The target is a YbjN domain-containing protein from Chromatiaceae.

Target sequence: MMRIRGLLTAGLVAALWCGGALARDLVSAADPEAVLTVAKGFGSAELQTDSVGDPRIRGRMFGVIYLVTFYGCDDGKDCKDILFYAGWEQPGLTLEDVNRWNRDKRFGKAYIDDEGDAVLEFAVNLNYGVTPRNLEDTFDWWGVVLREFREEML

Starting minibinder: MEMTKEQKEELFEELGDAIGFEELPEADSYRITAAKLKEKGFDNPEAFFEEFKRKILNQKVKR

All structures and binding effects described here are computed predictions, not measurements.

## Design 1

The binder receives Q7E, E10D, T33V and V61P. Of the old residues, only V61 makes steady contact, against target I65. Of the starting design and this variant, the better predicted binder is the variant, which becomes the running best.

D10 forms a salt bridge with target R147, and P61 grazes target Y85. Binder E9 also gains a bridge to target R150, while binder E22 loses those to target R58 and R60. Charge pairing along the first helix may explain the gain.

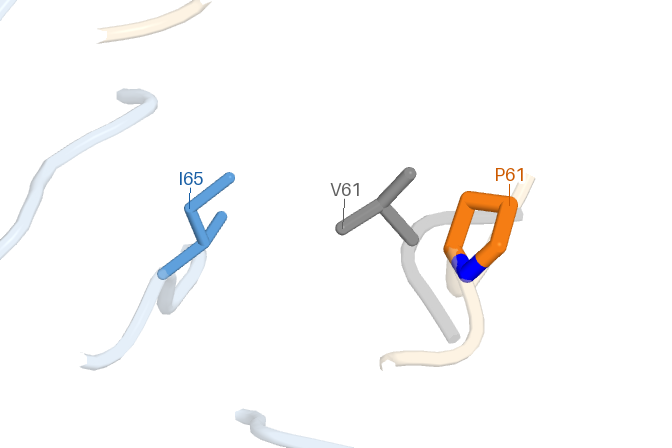
V61P near target I65, with the old side chain gray, the new one orange and target residues blue. Each close-up shows one of several predicted models, with close polar atoms joined by dashes; the text follows the consensus of the predictions, so the two can differ.

## Design 2

The replacements are F12W, E13L, G16A and F21L. F12 brushes target G63, E13 bridges to target R147 and R150, G16's backbone hydrogen-bonds to target R60, and F21 lies across target S44, A45, E46, R58 and G59. Predicted summary: a large setback.

W12 has no lasting contact, while A16 and L21 stay engaged. L13 still touches target F62 but cannot pair with the arginines, a likely cost.

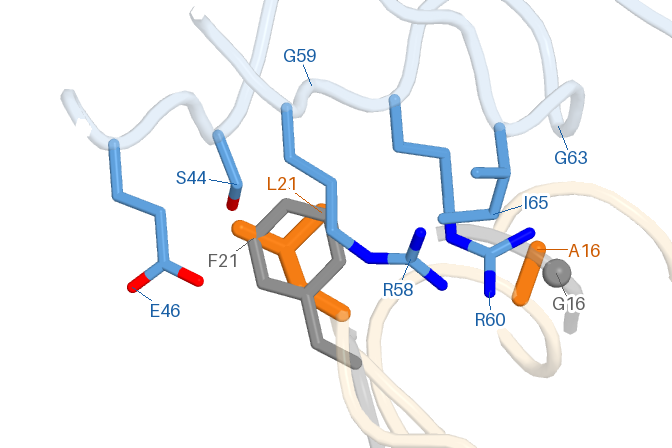
F21L and G16A beside target S44, E46, R58, R60 and G63.

## Design 3

E13P removes the arginine-pairing glutamate, and G20A replaces a loop glycine whose backbone bonds to target R60. With this pair, predicted binding gets much worse.

No reliable complex emerges. Proline may disrupt the first helix as well as removing a charge.

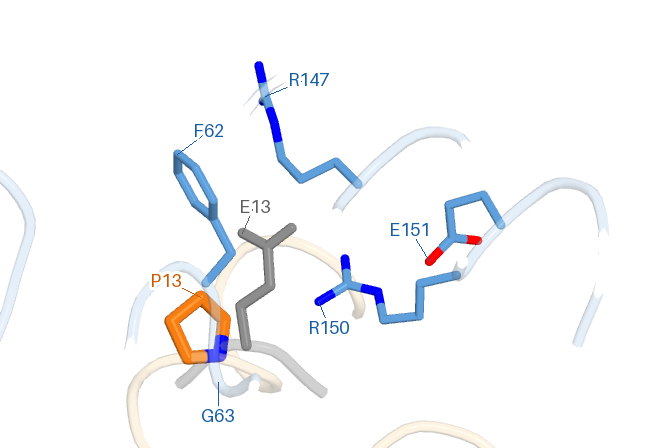
E13P with target F62, R147 and R150.

## Design 4

This design combines D10F, F12R, F21R and P61I. D10 pairs with target R147, F21 covers the target's S44 patch, and F12 and P61 skim target G63 and Y85 respectively. The target is expected to find this a far looser partner.

Its placement is uncertain. Removing an acid and adding arginines probably suits this arginine-rich surface poorly.

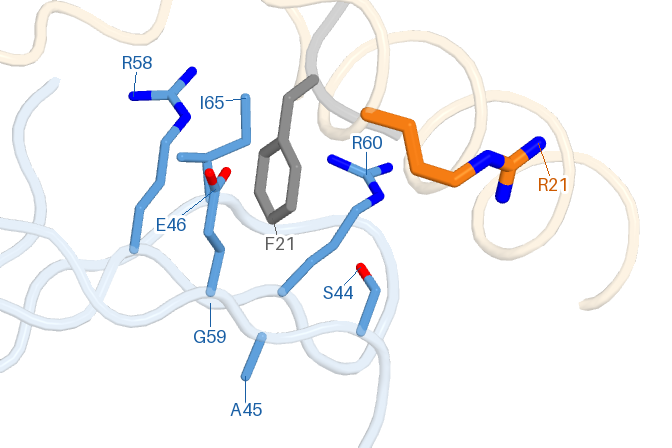
F21R by target S44, E46, R58 and R60.

## Design 5

Next come E9I and P25S. E9 bridges to target R150 but sits against the like-charged target E151; P25 has no stable contact. Between the running best and this variant, the predictions favor the variant, and both replacements carry forward.

I9 rests against target E151, which now forms a salt bridge with binder K55. S25 stays off the interface, so relief of charge repulsion is the likelier explanation.

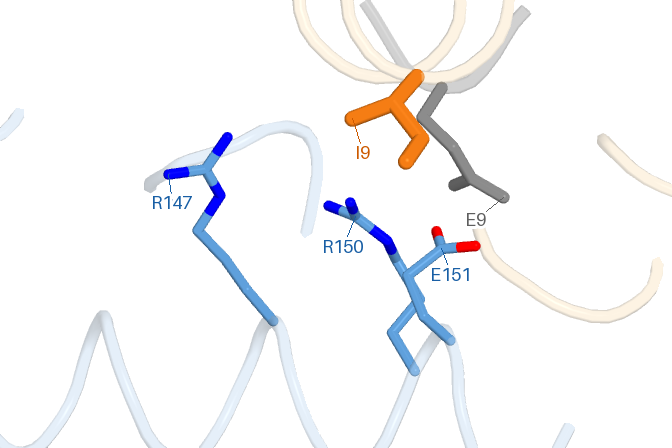
E9I near target R147, R150 and E151.

## Design 6

E13T removes the partner of target R147 and R150. K55E reverses a third-helix charge that pairs with target E151. Summary for the pair: a large predicted setback.

The binder cannot be placed with confidence. Both sites presumably lose their salt bridges, and E55 may repel target E151.

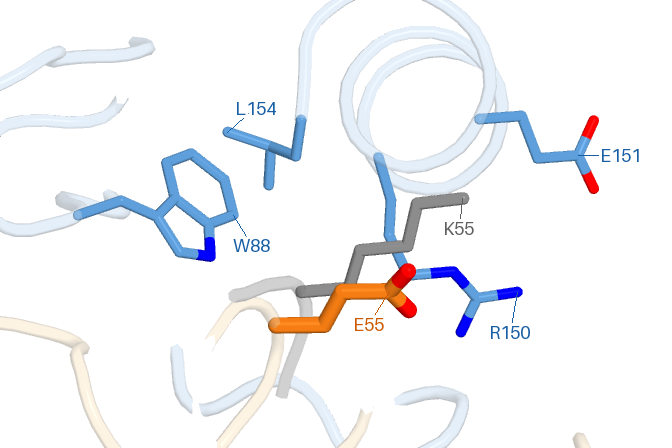
K55E among target W88, R150, E151 and L154.

## Design 7

E13D and F21Y alter the contacts with the target's arginine pair and S44 patch. Q59V and K62M alter the tail, where Q59 hydrogen-bonds to target I65's backbone and K62 lies against target T69 and Y85. Here, modelled binding gets far worse.

D13 keeps the salt bridges and M62 meets target I65 and L67, but Y21 retains only target S44 and V59 loses the hydrogen bond. Those losses may account for the decline.

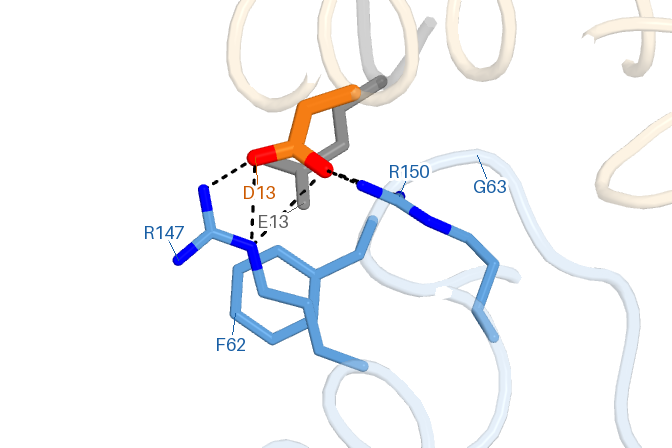
E13D beside target F62, R147 and R150.

## Design 8

K55E is paired with K60L. K55 bridges to target E151, and K60 to target D113, E115 and D117. With these built in, the target is predicted to find the binder a much looser partner.

No dependable binding mode appears, plausibly because both acidic sites lose their positive partner.

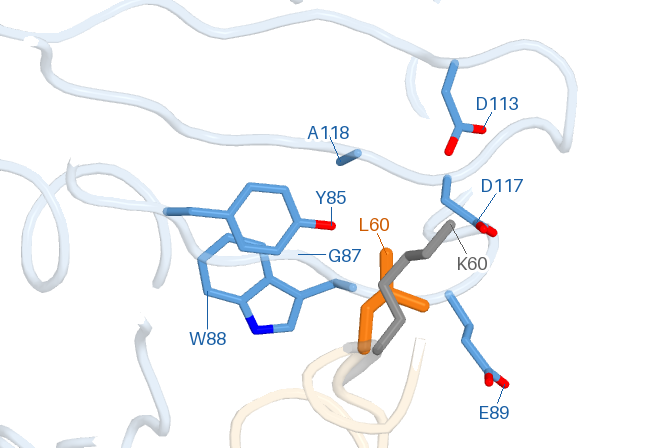
K60L near target G87, D113 and D117.

## Design 9

G16A and G20D replace glycines whose backbones hydrogen-bond to target R60. Of the two designs, the running best is by far the better predicted binder.

Both bonds disappear. A16 touches target G63, D20 finds no steady partner, and binder F21 loses target S44 and A45. Added side chains may obstruct the backbone's close approach.

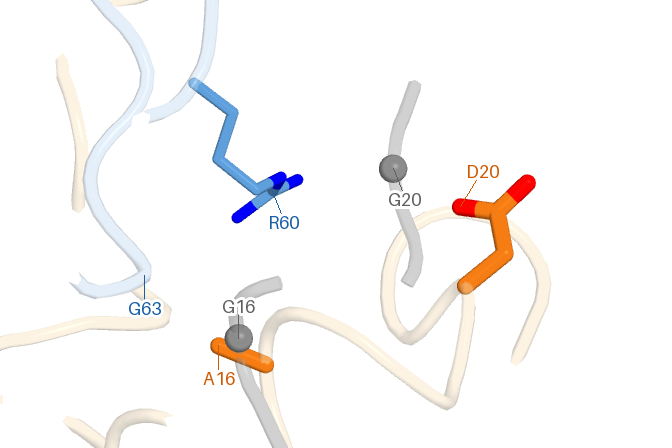
G16A and G20D with target R60 and G63.

## Design 10

The replacements are F21T, K55H, N58K and P61F. The old residues meet, respectively, the target's S44 patch, E151, the E89 backbone and, faintly, Y85. Computed summary: a major setback.

The pose is unresolved, though losing the ring at 21 and the full charge at 55 could both matter.

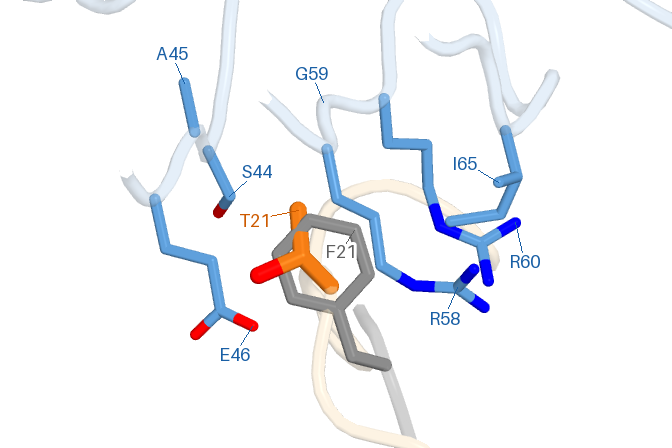
F21T by target S44, A45, E46 and R58.

## Design 11

E13D shortens the acid facing target R147 and R150, and I56Y enlarges a residue resting on target G63. For this combination, predicted binding worsens sharply.

There is no trustworthy pose to inspect. Tyrosine may crowd the target backbone, but aspartate's shorter reach could also contribute.

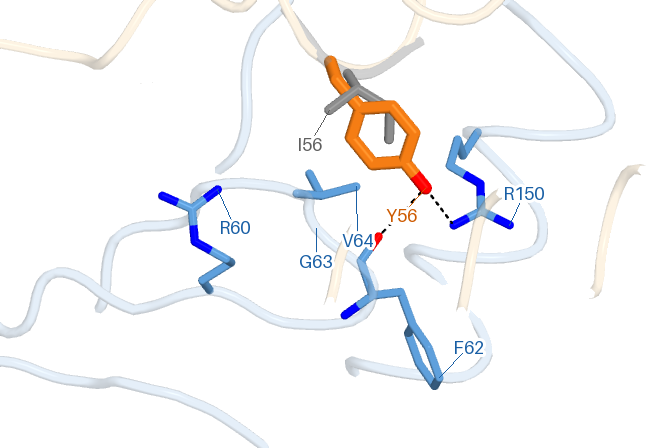
I56Y near target F62, G63 and V64.

## Design 12

This design carries D17N, I19A, F21I and N58D. D17 and N58 bond to the target backbone at G63 and E89 respectively, I19 grazes target R60, and F21 covers the target's S44 patch. The target is expected to find it a looser partner.

N17 and D58 keep those bonds, but A19 loses contact and I21 only brushes target R60. The uncovered patch and repulsion between D58 and target E89 may outweigh binder E22's regained salt bridges.

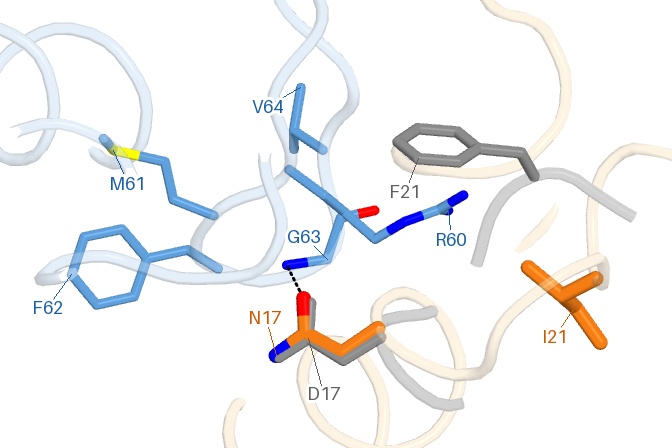
F21I and D17N near target R60 and G63, with the old binder laid onto the new pose.

## Design 13

D17R and I56Y change residues touching target G63, K60L changes the partner of the target's acidic cluster around D117, and P61E a light contact with target Y85. Between this variant and the running best, predicted binding strongly favors the running best.

The complex is too uncertain to read. Lost charge pairing at binder position 60 is one plausible cause.

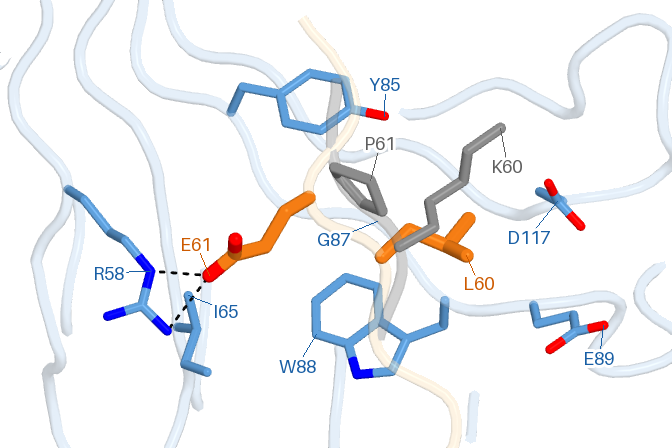
K60L and P61E with target Y85, G87 and D117.

## Design 14

The binder receives F12A, K55M, I56K and K62R. F12 skims target G63 and E151, K55 pairs with target E151, I56 meets target G63, and K62 meets target T69 and Y85. Summary: a large predicted setback.

No convincing arrangement emerges. Methionine cannot preserve K55's salt bridge, and the hydrophobic losses at 12 and 56 may weaken packing.

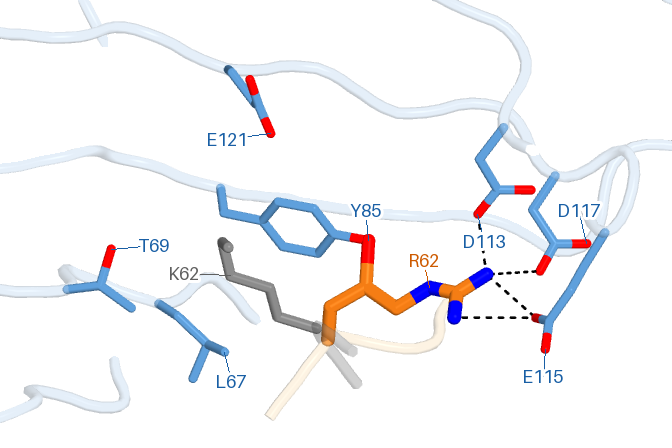
K62R among target T69, Y85, E115 and E121.

## Design 15

F12L changes a residue lightly touching target G63 and E151, and S29N a second-helix residue without steady contact. With these replacements, predicted binding gets better, and this becomes the running best.

L12 grazes target E151, N29 stays off the interface, and binder I19 now settles against target R60. The first helix may seat better, but the contacts do not clearly explain the gain.

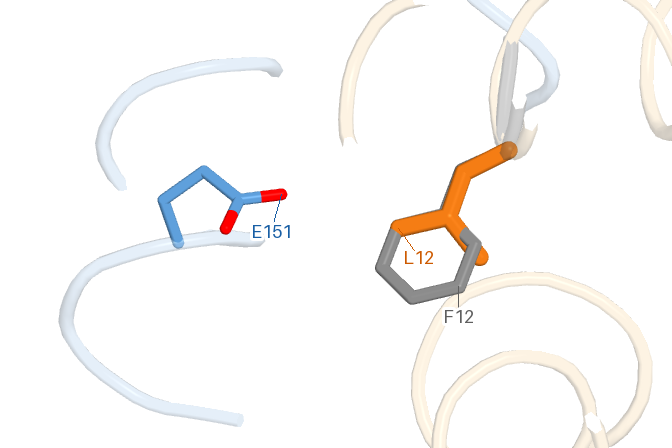
F12L beside target E151.

## Design 16

E13L replaces the acid bridging target R147 and R150, while P61I replaces the proline skimming target Y85. The target is predicted to find this a far looser partner.

Its position remains doubtful. As in design 2, leucine's inability to form salt bridges is a likely factor.

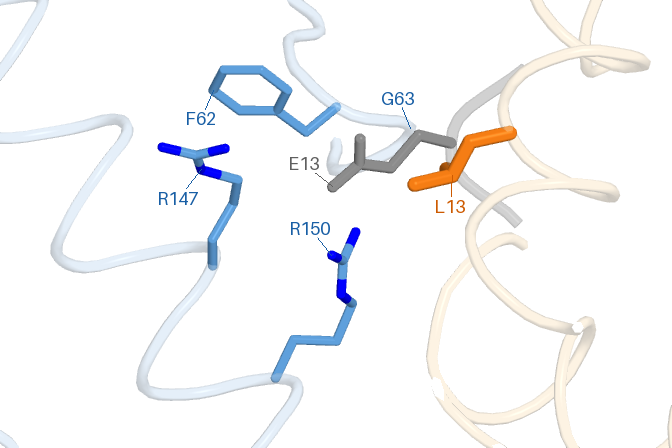
E13L with target F62, R147 and R150.

## Design 17

E13Q neutralizes the partner of target R147 and R150, and F21A removes the ring over the target's S44 patch. Of the two designs, the much better modelled binder is the running best.

Without a credible pose, lost charge and lost packing both remain possible causes.

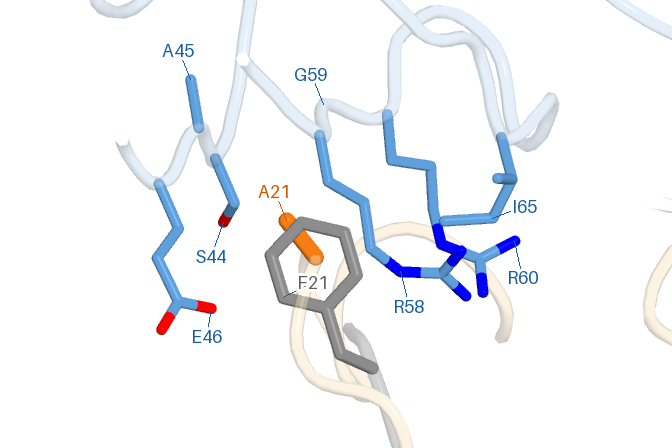
F21A by target S44, A45, E46 and G59.

## Design 18

F21L changes the ring on the target's S44 patch, and R54M a residue in glancing contact with target W88 and L154. Predicted summary: a large setback.

The binding geometry is unsettled. Leucine may substitute poorly for a flat ring, although it reaches the patch in design 2 and R54M could share the cost.

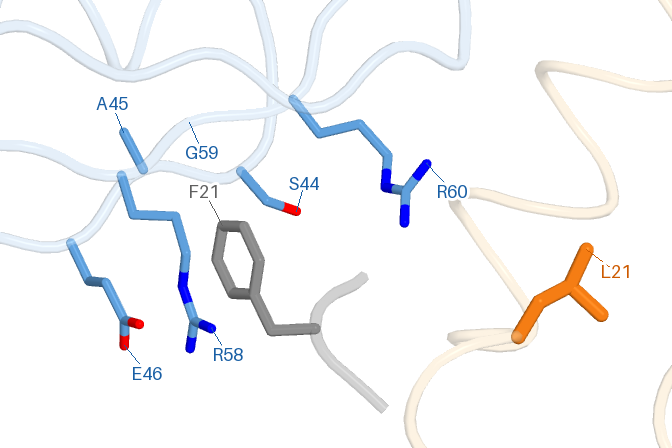
F21L near target S44, E46 and R58, with the variant laid onto the earlier design's pose.

## What the predictions favor

Design 15 is the overall best, with far better predicted binding than the start and a confidently modelled interface. It carries Q7E, E9I, E10D, F12L, P25S, S29N, T33V and V61P.

Final sequence: MEMTKEEKIDLLEELGDAIGFEELSEADNYRIVAAKLKEKGFDNPEAFFEEFKRKILNQKPKR

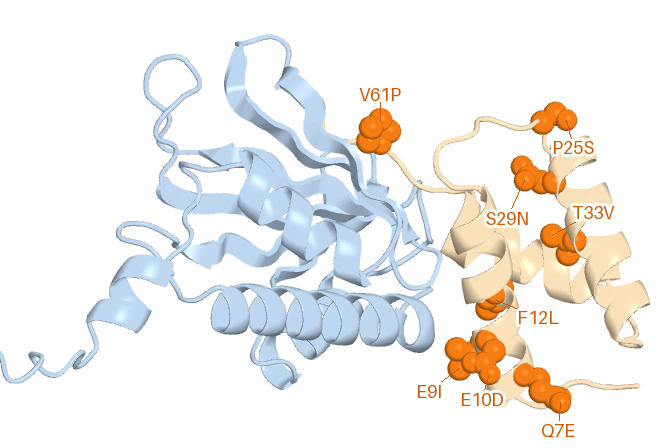
The final complex, with the target pale blue, the binder pale orange and side chains that differ from the start as orange spheres.

Replacements always come in groups, so preferences at single positions are inferences. The predictions favor glutamate at binder position 13 for target R147 and R150, phenylalanine at 21 for the target's S44 patch, and glycines at 16 and 20 for backbone bonds to target R60. They also favor binder lysines at 55, for target E151, and 60, for target D113, E115 and D117. Binder D17, N58 and Q59 add hydrogen bonds to the target backbone, and binder I56 fits against target G63.

The predicted gains leave these residues intact and adjust others, including an uncharged side chain at binder position 9 beside target E151. Changes to avoid are neutralizing or reversing the charges at binder positions 13, 55 and 60, adding acids beside target acids, replacing the phenylalanine at 21, and adding bulk where the backbones approach closely.